The starting design is an antibody Fv that lies across the helices of 50S ribosomal protein L29 from Planctomycetota. All structures and effects described here are computed predictions of the interface, not measurements.

Target: MTELLTAEAYEQTKEKLRDLEVRLAEIEKRTDLVPRHLANVRRSYKMMMRQYLEETKLYEAKQLKQNR

Starting design: VH: QVQLVQSGAEMKKPGASVKVSCKASGYIFTLHDIHWVRQAPGQGLEWMGWISPYSGKTNYAQKFQDWVTMTRDTSINTAYMELRLRSDDTAVYYCARVEILGNTFVIGDWGQGTLVTVSS VL: DIQMTQSPSFLSASVGDRVTITCRASQGILKQLAWYQQKPGKAPKLLIYAADELERGVPSRFGGSGSGTEFTLTISSLQPEDFATYYCQQVLGKHYTFGPGTKVEIK

Backbone model:
């Protein structure tokens, strides 16, 4: 079950997910980062993005059930 | 060791502006947003906004949108917060470094704070 | 913006007491919540992140719980150094709002 209780929380989570995607893309273009540090940062971003993506999918599934 | 060292206390009149500096060391300055948080005497913490030192992008709390300007100078690893002052803006102003721990953003490192006193 | 409330605003307790502080969000915020401790004249200190994860170096008597809209900070056996003000902060929204704080005083 999603922990996103309102449409506003869902929309804010999608906005944060998009921001994380943009930031990760910026980080991937950098040439001034040590590879191990880049890998750690990438892992952290992907962990957060995965959580947000799963919650938004759960919310969407809940909304489809409620509309039937 | 992460350090955020802020500029010294300021005394100002309403209508003036103040620019508080925050010099960062001990980490890659452009990898972490800098947040600004203030605290009026005897009051709670009030989030003002953040700046990305990499892009210069800012995000301000609605209350401060037309009053604050956050900037940075990556050549000296320094963030700045400039505020157009009103009589109720007396507070300690903190800069803080944001990091990701697990699946969340957290403020893990804080500057020492800068007292800004606004007196008529 | 997501509004945060805390209860109680003040609490008076003795060394050794179990203390519980509650934080509520105006909408669901998942586990995107942190707890901070602040002593007079000092910057806040991170205690708990992700609602229930203890920051490194923080004593195990501190614990957090909750998700969605309701969160608690618990101190299982209050120590003299725990007399401080405690703040929650949500970090889901566009703006990272703090709760109003809970002052814990020695009885």
């Amino acid at each position: 079950m999603t922990e996103l209780l309102t449409a506003e929380a869902y929309e804010q989570t999608k906005e944060k997910l998009r921001d994380l995607e943009v930031r990760l893309a910026e980080i991937e273009k950098r040439t001034d980062l040590v590879p191990r540090h880049l890998a750690n940062v990438r892992r952290s971003y992907k962990m957060m993005m995965r959580q947000y993506l799963e919650e938004t999918k759960l919310y969407e599934a809940k909304q489809l059930k409620q509309n039937r | 060791q992460v350090q955020l060292v802020q500029s010294g206390a300021e005394m100002k009149k309403p209508g003036a502006s103040v620019k508080v500096s925050c010099k960062a060391s001990g980490y890659i300055f452009t990898l972490h947003d800098i947040h600004w948080v203030r605290q009026a005497p005897g009051q709670g913490l009030e989030w003002m906004g953040w700046i990305s030192p990499y892009s210069g992008k800012t995000n301000y709390a609605q209350k401060f949108q037309d009053w604050v300007t956050m900037t940075r100078d990556t050549s000296i690893n320094t963030a700045y917060m400039e505020l157009r002052l009103r009589s109720d803006d007396t507070a300690v102003y903190y800069c803080a470094r944001v990091e990701i721990l697990g699946n969340t953003f957290v403020i893990g490192d804080w500057g020492q704070g800068t007292l800004v006193t606004v007196s008529s | 913006d997501i509004q945060m409330t805390q209860s109680p605003s003040f609490l008076s307790a003795s060394v050794g007491d179990r203390v519980t502080i509650t934080c509520r969000a105006s909408q669901g915020i998942l586990k995107q919540l942190a707890w901070y401790q602040q002593k007079p004249g000092k910057a806040p200190k991170l205690l708990i992140y992700a609602a229930d994860e203890l920051e490194r170096g923080v004593p195990s008597r501190f614990g957090g719980s909750g998700s969605g809209t309701e969160f608690t900070l618990t101190i299982s056996s209050l120590q003299p150094e725990d007399f401080a003000t405690y703040y929650c902060q949500q970090v889901l929204g566009k703006h990272y709002t703090f709760g109003p704080g809970t002052k814990v005083e020695i009885k």

Binder residues are marked heavy or light and numbered sequentially along each chain; unmarked residues belong to the target. Heavy Ile100 and Phe105 pack around Met48, heavy Asp33 pairs with Arg23, and the light chain hydrogen-bonds to Gln12 and Lys16.

## Mutant 1

Heavy Asn103 rests against Gln51. Does aspartate in its place hold the target more firmly?

Prediction: No, less firmly. Aspartate only grazes Met48 and Gln51, perhaps because its charge finds no partner there.

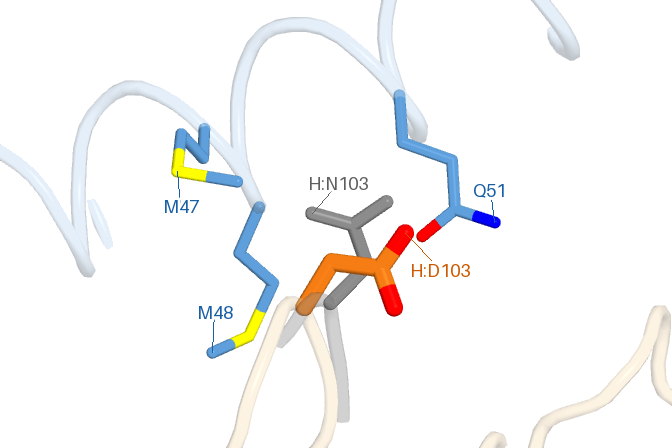
Aspartate in place of heavy Asn103 near Met47, Met48 and Gln51, with the old side chain gray, the new orange and the target blue. These views use one predicted model apiece and draw its polar contacts as dashes; the text follows the consensus of the predictions, so the two can differ.

## Mutant 2

Heavy Asp33 pairs with Arg23, Gly102 skims Ser44 and Met47, and Asn103 meets Gln51; light Gln32 hydrogen-bonds to Gln51 and Tyr52. How would you categorise leucine, glutamate, glutamine and arginine in their respective places?

Prediction: Strongly affinity-reducing. No reliable pose emerges, and no single substitution can be blamed.

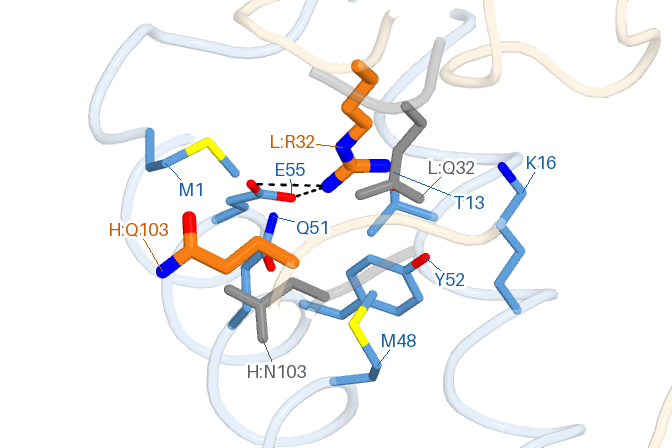
Arginine at light 32 and glutamine at heavy 103, with Gln51, Tyr52 and Glu55.

## Mutant 3

This mutant has arginine in place of heavy Tyr54 (against Glu26 and Arg30), threonine for heavy Ile100 and tyrosine for heavy Phe105 (both against Met48), and asparagine for light Leu92 (backbone bonded to Lys16). Should you worry?

Prediction: Yes, binding worsens greatly. The pose is uncertain; added polarity around greasy Met48 may contribute.

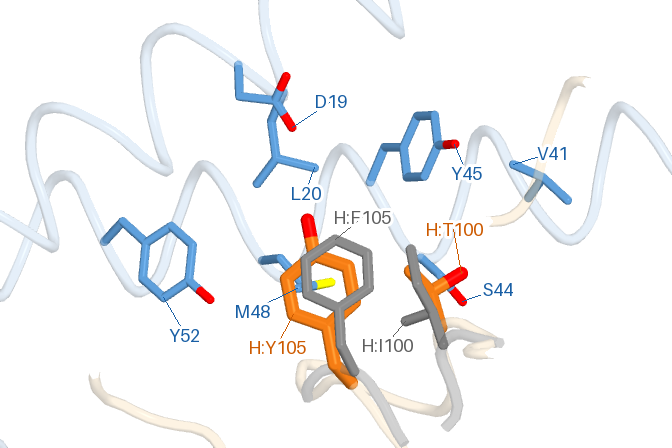
Threonine at heavy 100 and tyrosine at heavy 105, with Leu20, Tyr45 and Met48.

## Mutant 4

Heavy Tyr54 lies against Glu26 and Arg30. Would glutamate in its place grip more firmly than the parent sequence?

Prediction: Yes, more firmly. Glutamate forms a salt bridge with Arg30, which apparently outweighs repulsion from nearby Glu26. This mutant becomes the parent sequence.

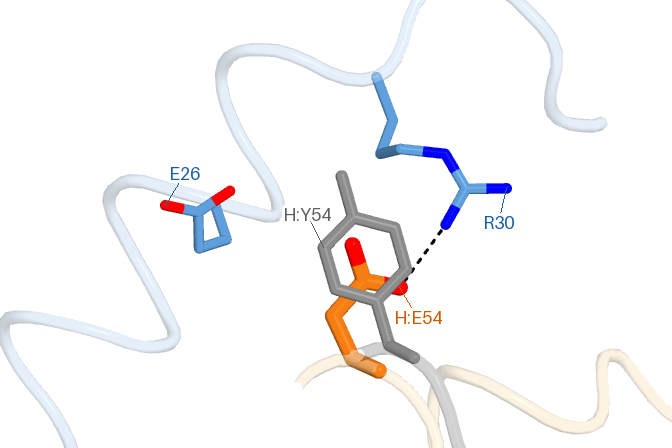
Glutamate in place of heavy Tyr54, beside Glu26 and Arg30.

## Mutant 5

Alanines replace heavy Ile28 (against Leu33 and His37) and light Leu30 (against Glu3, Leu5 and Glu55), leucine replaces heavy Ile100 (against Ser44, Tyr45 and Met48), and arginine replaces light Tyr96 (bonded to Lys16). Is this enhancing, reducing or neutral?

Prediction: Strongly affinity-reducing, with no dependable pose. Lost packing or a positive charge facing Lys16 could be responsible.

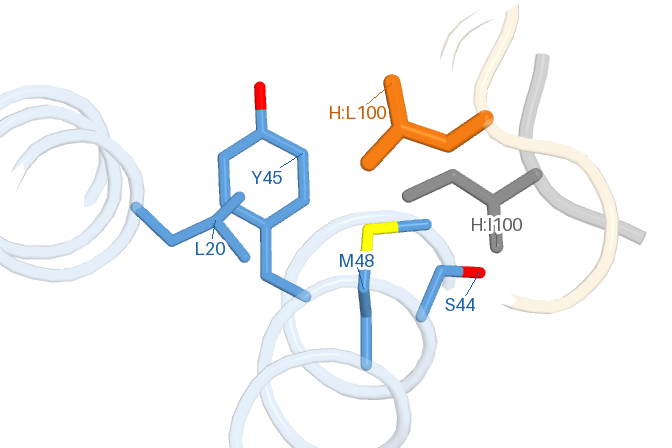
Leucine in place of heavy Ile100, with Ser44, Tyr45 and Met48.

## Mutant 6

Heavy Asn103 now touches Met47 and hydrogen-bonds to Gln51. Might leucine in its place wreck binding?

Prediction: Yes, binding is much weaker. Leucine keeps only Met47, and its side chain cannot hydrogen-bond. With the aspartate result, this suggests that a neutral, polar group suits Gln51.

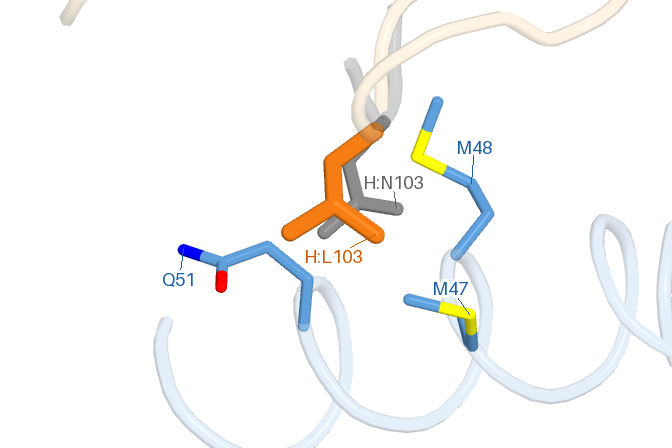
Leucine in place of heavy Asn103, near Met47, Met48 and Gln51.

## Mutant 7

Histidine replaces heavy Tyr27 (no stable contact), threonine heavy Leu31 (against Ile27, Leu33 and Val41), methionine heavy Ile100 (against Ser44, Tyr45 and Met48), and glutamine light Leu92 (touching Leu5, Ala9 and Lys16). Is the target held more tightly?

Prediction: No, far less tightly. No trustworthy pose remains, possibly because the heavy chain's hydrophobic packing is disturbed.

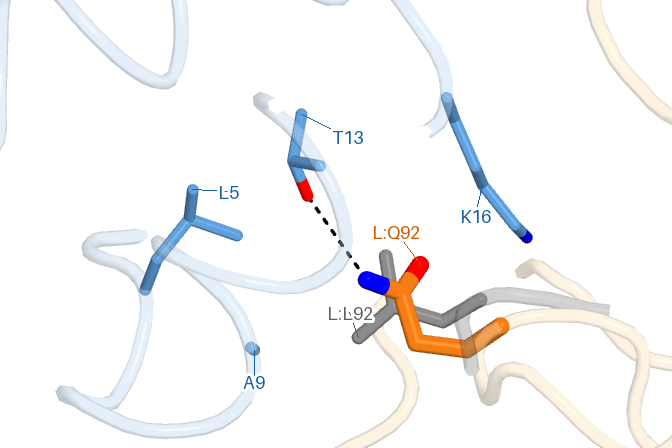
Glutamine in place of light Leu92, with Ala9, Thr13 and Lys16.

## Mutant 8

Light Lys94 contacts Gln12 and forms a salt bridge with Glu15. How would you classify asparagine in its place?

Prediction: Affinity-reducing. Gln12 stays engaged, but the salt bridge becomes a hydrogen bond, probably a poorer match for charged Glu15.

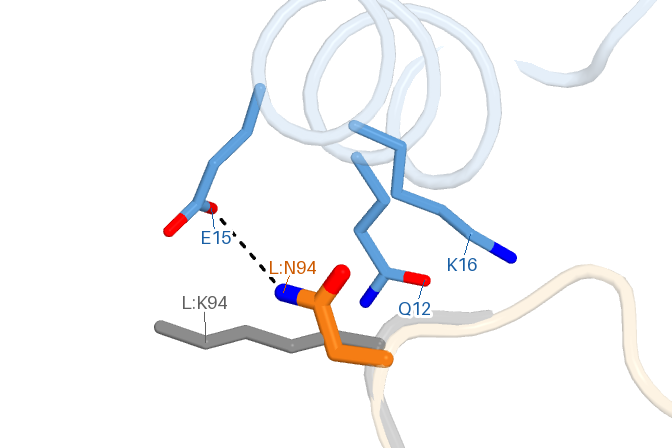
Asparagine in place of light Lys94, near Gln12, Glu15 and Lys16.

## Mutant 9

Heavy Lys57 pairs with Asp19. Is arginine in its place cause for concern?

Prediction: Yes, binding drops sharply. Arginine merely brushes Asp19 and Glu26, and heavy Asn103 loses contacts with Gln51. In this setting, the bulkier group seems unable to settle on either acid.

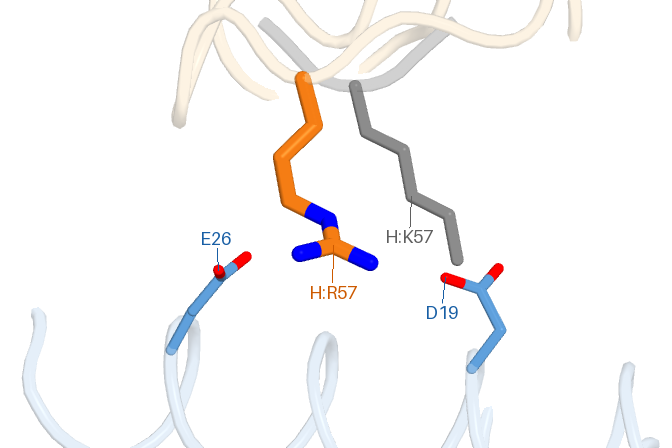
Arginine in place of heavy Lys57, with Asp19 and Glu26.

## Mutant 10

Heavy Leu31 nestles against Ile27, Leu33 and Val41. Does asparagine in its place give a firmer hold?

Prediction: No, a far weaker one, without a credible pose. Although similar in size to leucine, polar asparagine probably suits this oily patch badly.

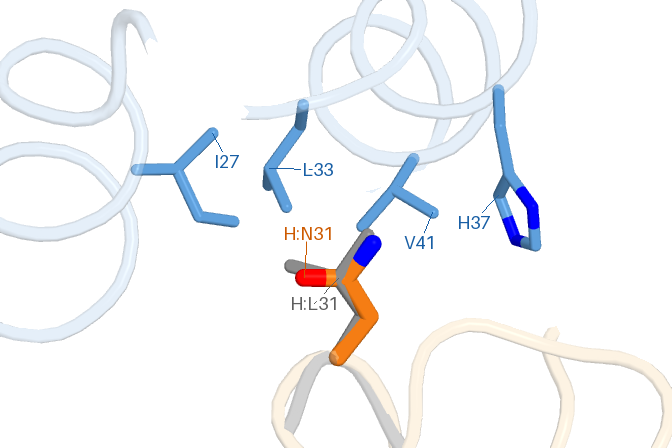
Asparagine in place of heavy Leu31, overlaid on the parent pose beside Ile27, Leu33 and Val41.

## Mutant 11

Asparagine replaces heavy Ser52 (grazing Arg23), arginine heavy Lys57 (paired with Asp19), arginine light Gln32 (now grazing Gln51), and glutamine light Leu92 (touching Leu5, Ala9 and Lys16). Does affinity rise, fall or hold?

Prediction: Affinity rises, and this becomes the parent sequence. Light Arg32 pairs with Glu55, bonds to Thr13 and leans on Tyr52. Light Gln92 hydrogen-bonds to Gln12, Thr13 and the Ala9 backbone. Heavy Asn52 makes little contact, while heavy Arg57 now pairs with Glu26 despite nearby Arg23.

No substitution earns the credit alone. All but heavy Asn52 appeared in weaker mutants, so context evidently matters.

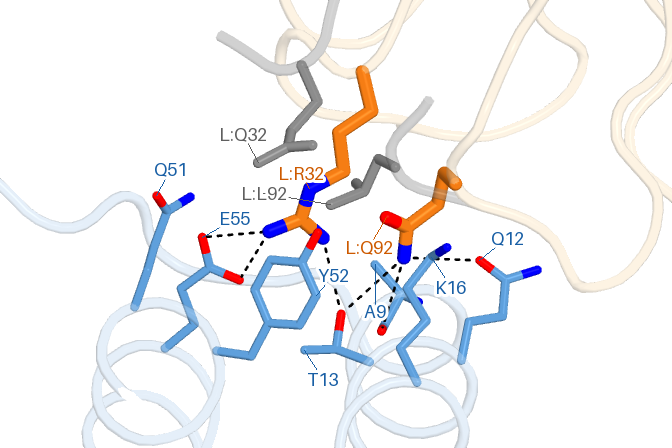
Glutamine at light 92 and arginine at light 32, with Gln12, Thr13, Tyr52 and Glu55.

## Mutant 12

Leucine replaces heavy Asn103 (bonded to Gln51), serine heavy Thr104 (skimming Met48 and Tyr52), glutamate light Arg32 (paired with Glu55), and leucine light Gln92 (bonded to Gln12 and Thr13). Could binding suffer?

Prediction: Yes, severely, and the pose is unresolved. Plausible causes include lost hydrogen bonding and an acid facing Glu55.

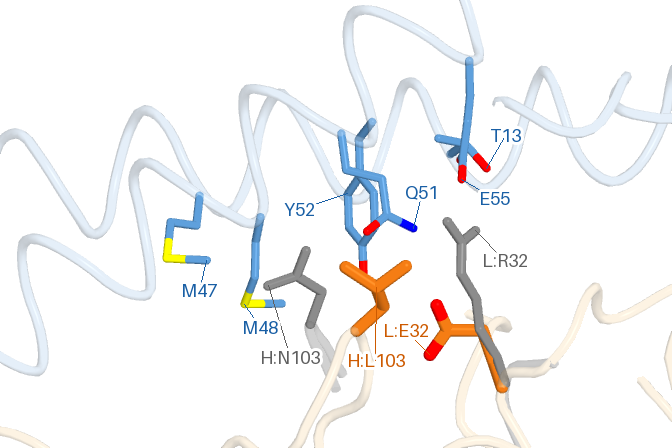
Leucine at heavy 103 and glutamate at light 32, overlaid on the parent pose near Gln51, Tyr52 and Glu55.

## Mutant 13

Proline replaces heavy Asp33 (paired with Arg23), aspartate heavy Asn52 (skimming Arg23 and Glu26), glycine heavy Thr104 (skimming Met48 and Tyr52), and asparagine light Gln27 (touching Glu8, bonded to Gln12). Is the grip firmer?

Prediction: No, much looser. Heavy Pro33 touches Arg23 without a salt bridge, heavy Asp52 approaches like-charged Glu26, and light Asn27 bonds to Glu8 instead. The poorer charge matching may explain the loss.

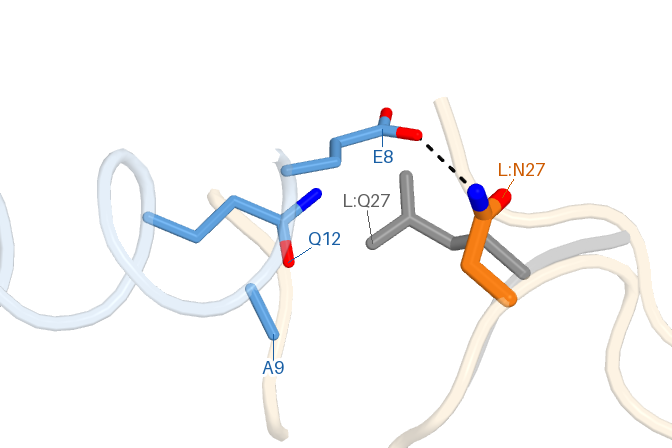
Asparagine in place of light Gln27, near Glu8, Ala9 and Gln12.

## Mutant 14

Heavy Ile28 sits against Pro35 and His37. Which category fits threonine in its place?

Prediction: Affinity-enhancing. Threonine packs against Leu33 and hydrogen-bonds to His37, so its methyl and hydroxyl groups seem to suit this partly polar site. The substitution is carried forward.

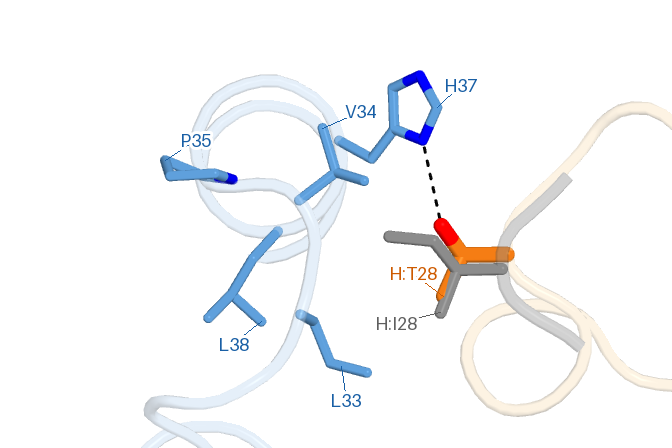
Threonine in place of heavy Ile28, beside Leu33, Pro35 and His37.

## Mutant 15

Heavy Asp33 forms a salt bridge with Arg23. Should glutamate in its place worry you?

Prediction: Yes, binding worsens markedly. The salt bridge survives, but heavy Phe105 loses Tyr45 and heavy Asn103 its backbone bond to Tyr52. The extra length may shift the surrounding fit.

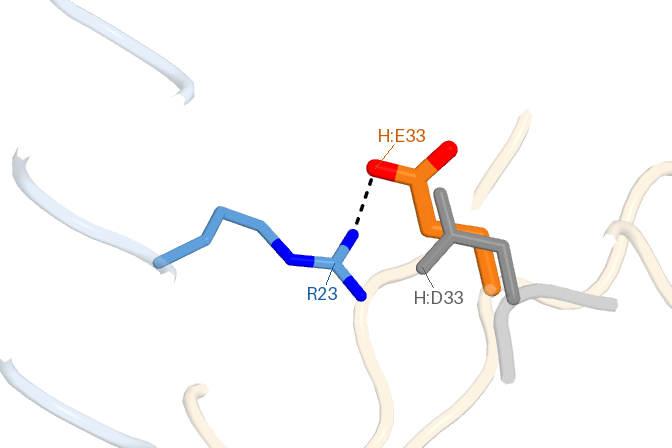
Glutamate in place of heavy Asp33, facing Arg23.

## Mutant 16

Light Gly93 only brushes Gln12 and Lys16. Would valine in its place secure the target more firmly?

Prediction: No, far less firmly. Valine packs against Gln12, but heavy Leu31 and Asn103 lose contacts. Its bulk may tilt the binder or strain the loop.

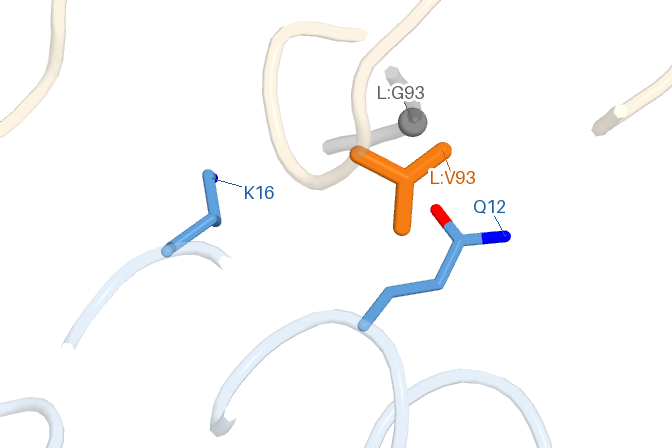
Valine in place of light Gly93, near Gln12 and Lys16.

## What this target wants

Mutant 14 is the best design, predicted to bind far better than the start, with a confidently modelled interface. It carries heavy Thr28, Asn52, Glu54 and Arg57, plus light Arg32 and Gln92.

Final design: VH: QVQLVQSGAEMKKPGASVKVSCKASGYTFTLHDIHWVRQAPGQGLEWMGWINPESGRTNYAQKFQDWVTMTRDTSINTAYMELRLRSDDTAVYYCARVEILGNTFVIGDWGQGTLVTVSS VL: DIQMTQSPSFLSASVGDRVTITCRASQGILKRLAWYQQKPGKAPKLLIYAADELERGVPSRFGGSGSGTEFTLTISSLQPEDFATYYCQQVQGKHYTFGPGTKVEIK

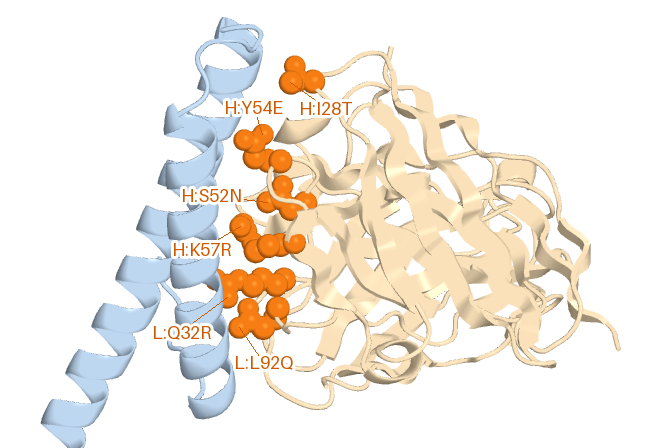
The final complex, with the target pale blue, the binder pale orange and substituted side chains as orange spheres.

The predictions favor hydrophobic packing from heavy Leu31 against Ile27, Leu33 and Val41. The best design also retains heavy Ile100 and Phe105 around Tyr45 and Met48, though neither was changed alone.

Around these patches, they favor matched charges: heavy Asp33 for Arg23, heavy Glu54 for Arg30, light Lys94 near Glu15 and, as part of a combination, heavy Arg57 for Glu26 and light Arg32 for Glu55. Neutral hydrogen-bonding side chains suit His37 (heavy Thr28), Gln51 (heavy Asn103) and probably Gln12 and Thr13 (light Gln92).

They disfavor a polar residue at heavy 31, an acidic or greasy one at heavy 103, and extra bulk at heavy 33 or light 93. Even a swap that preserves charge, such as arginine alone at heavy 57, can cost much predicted affinity.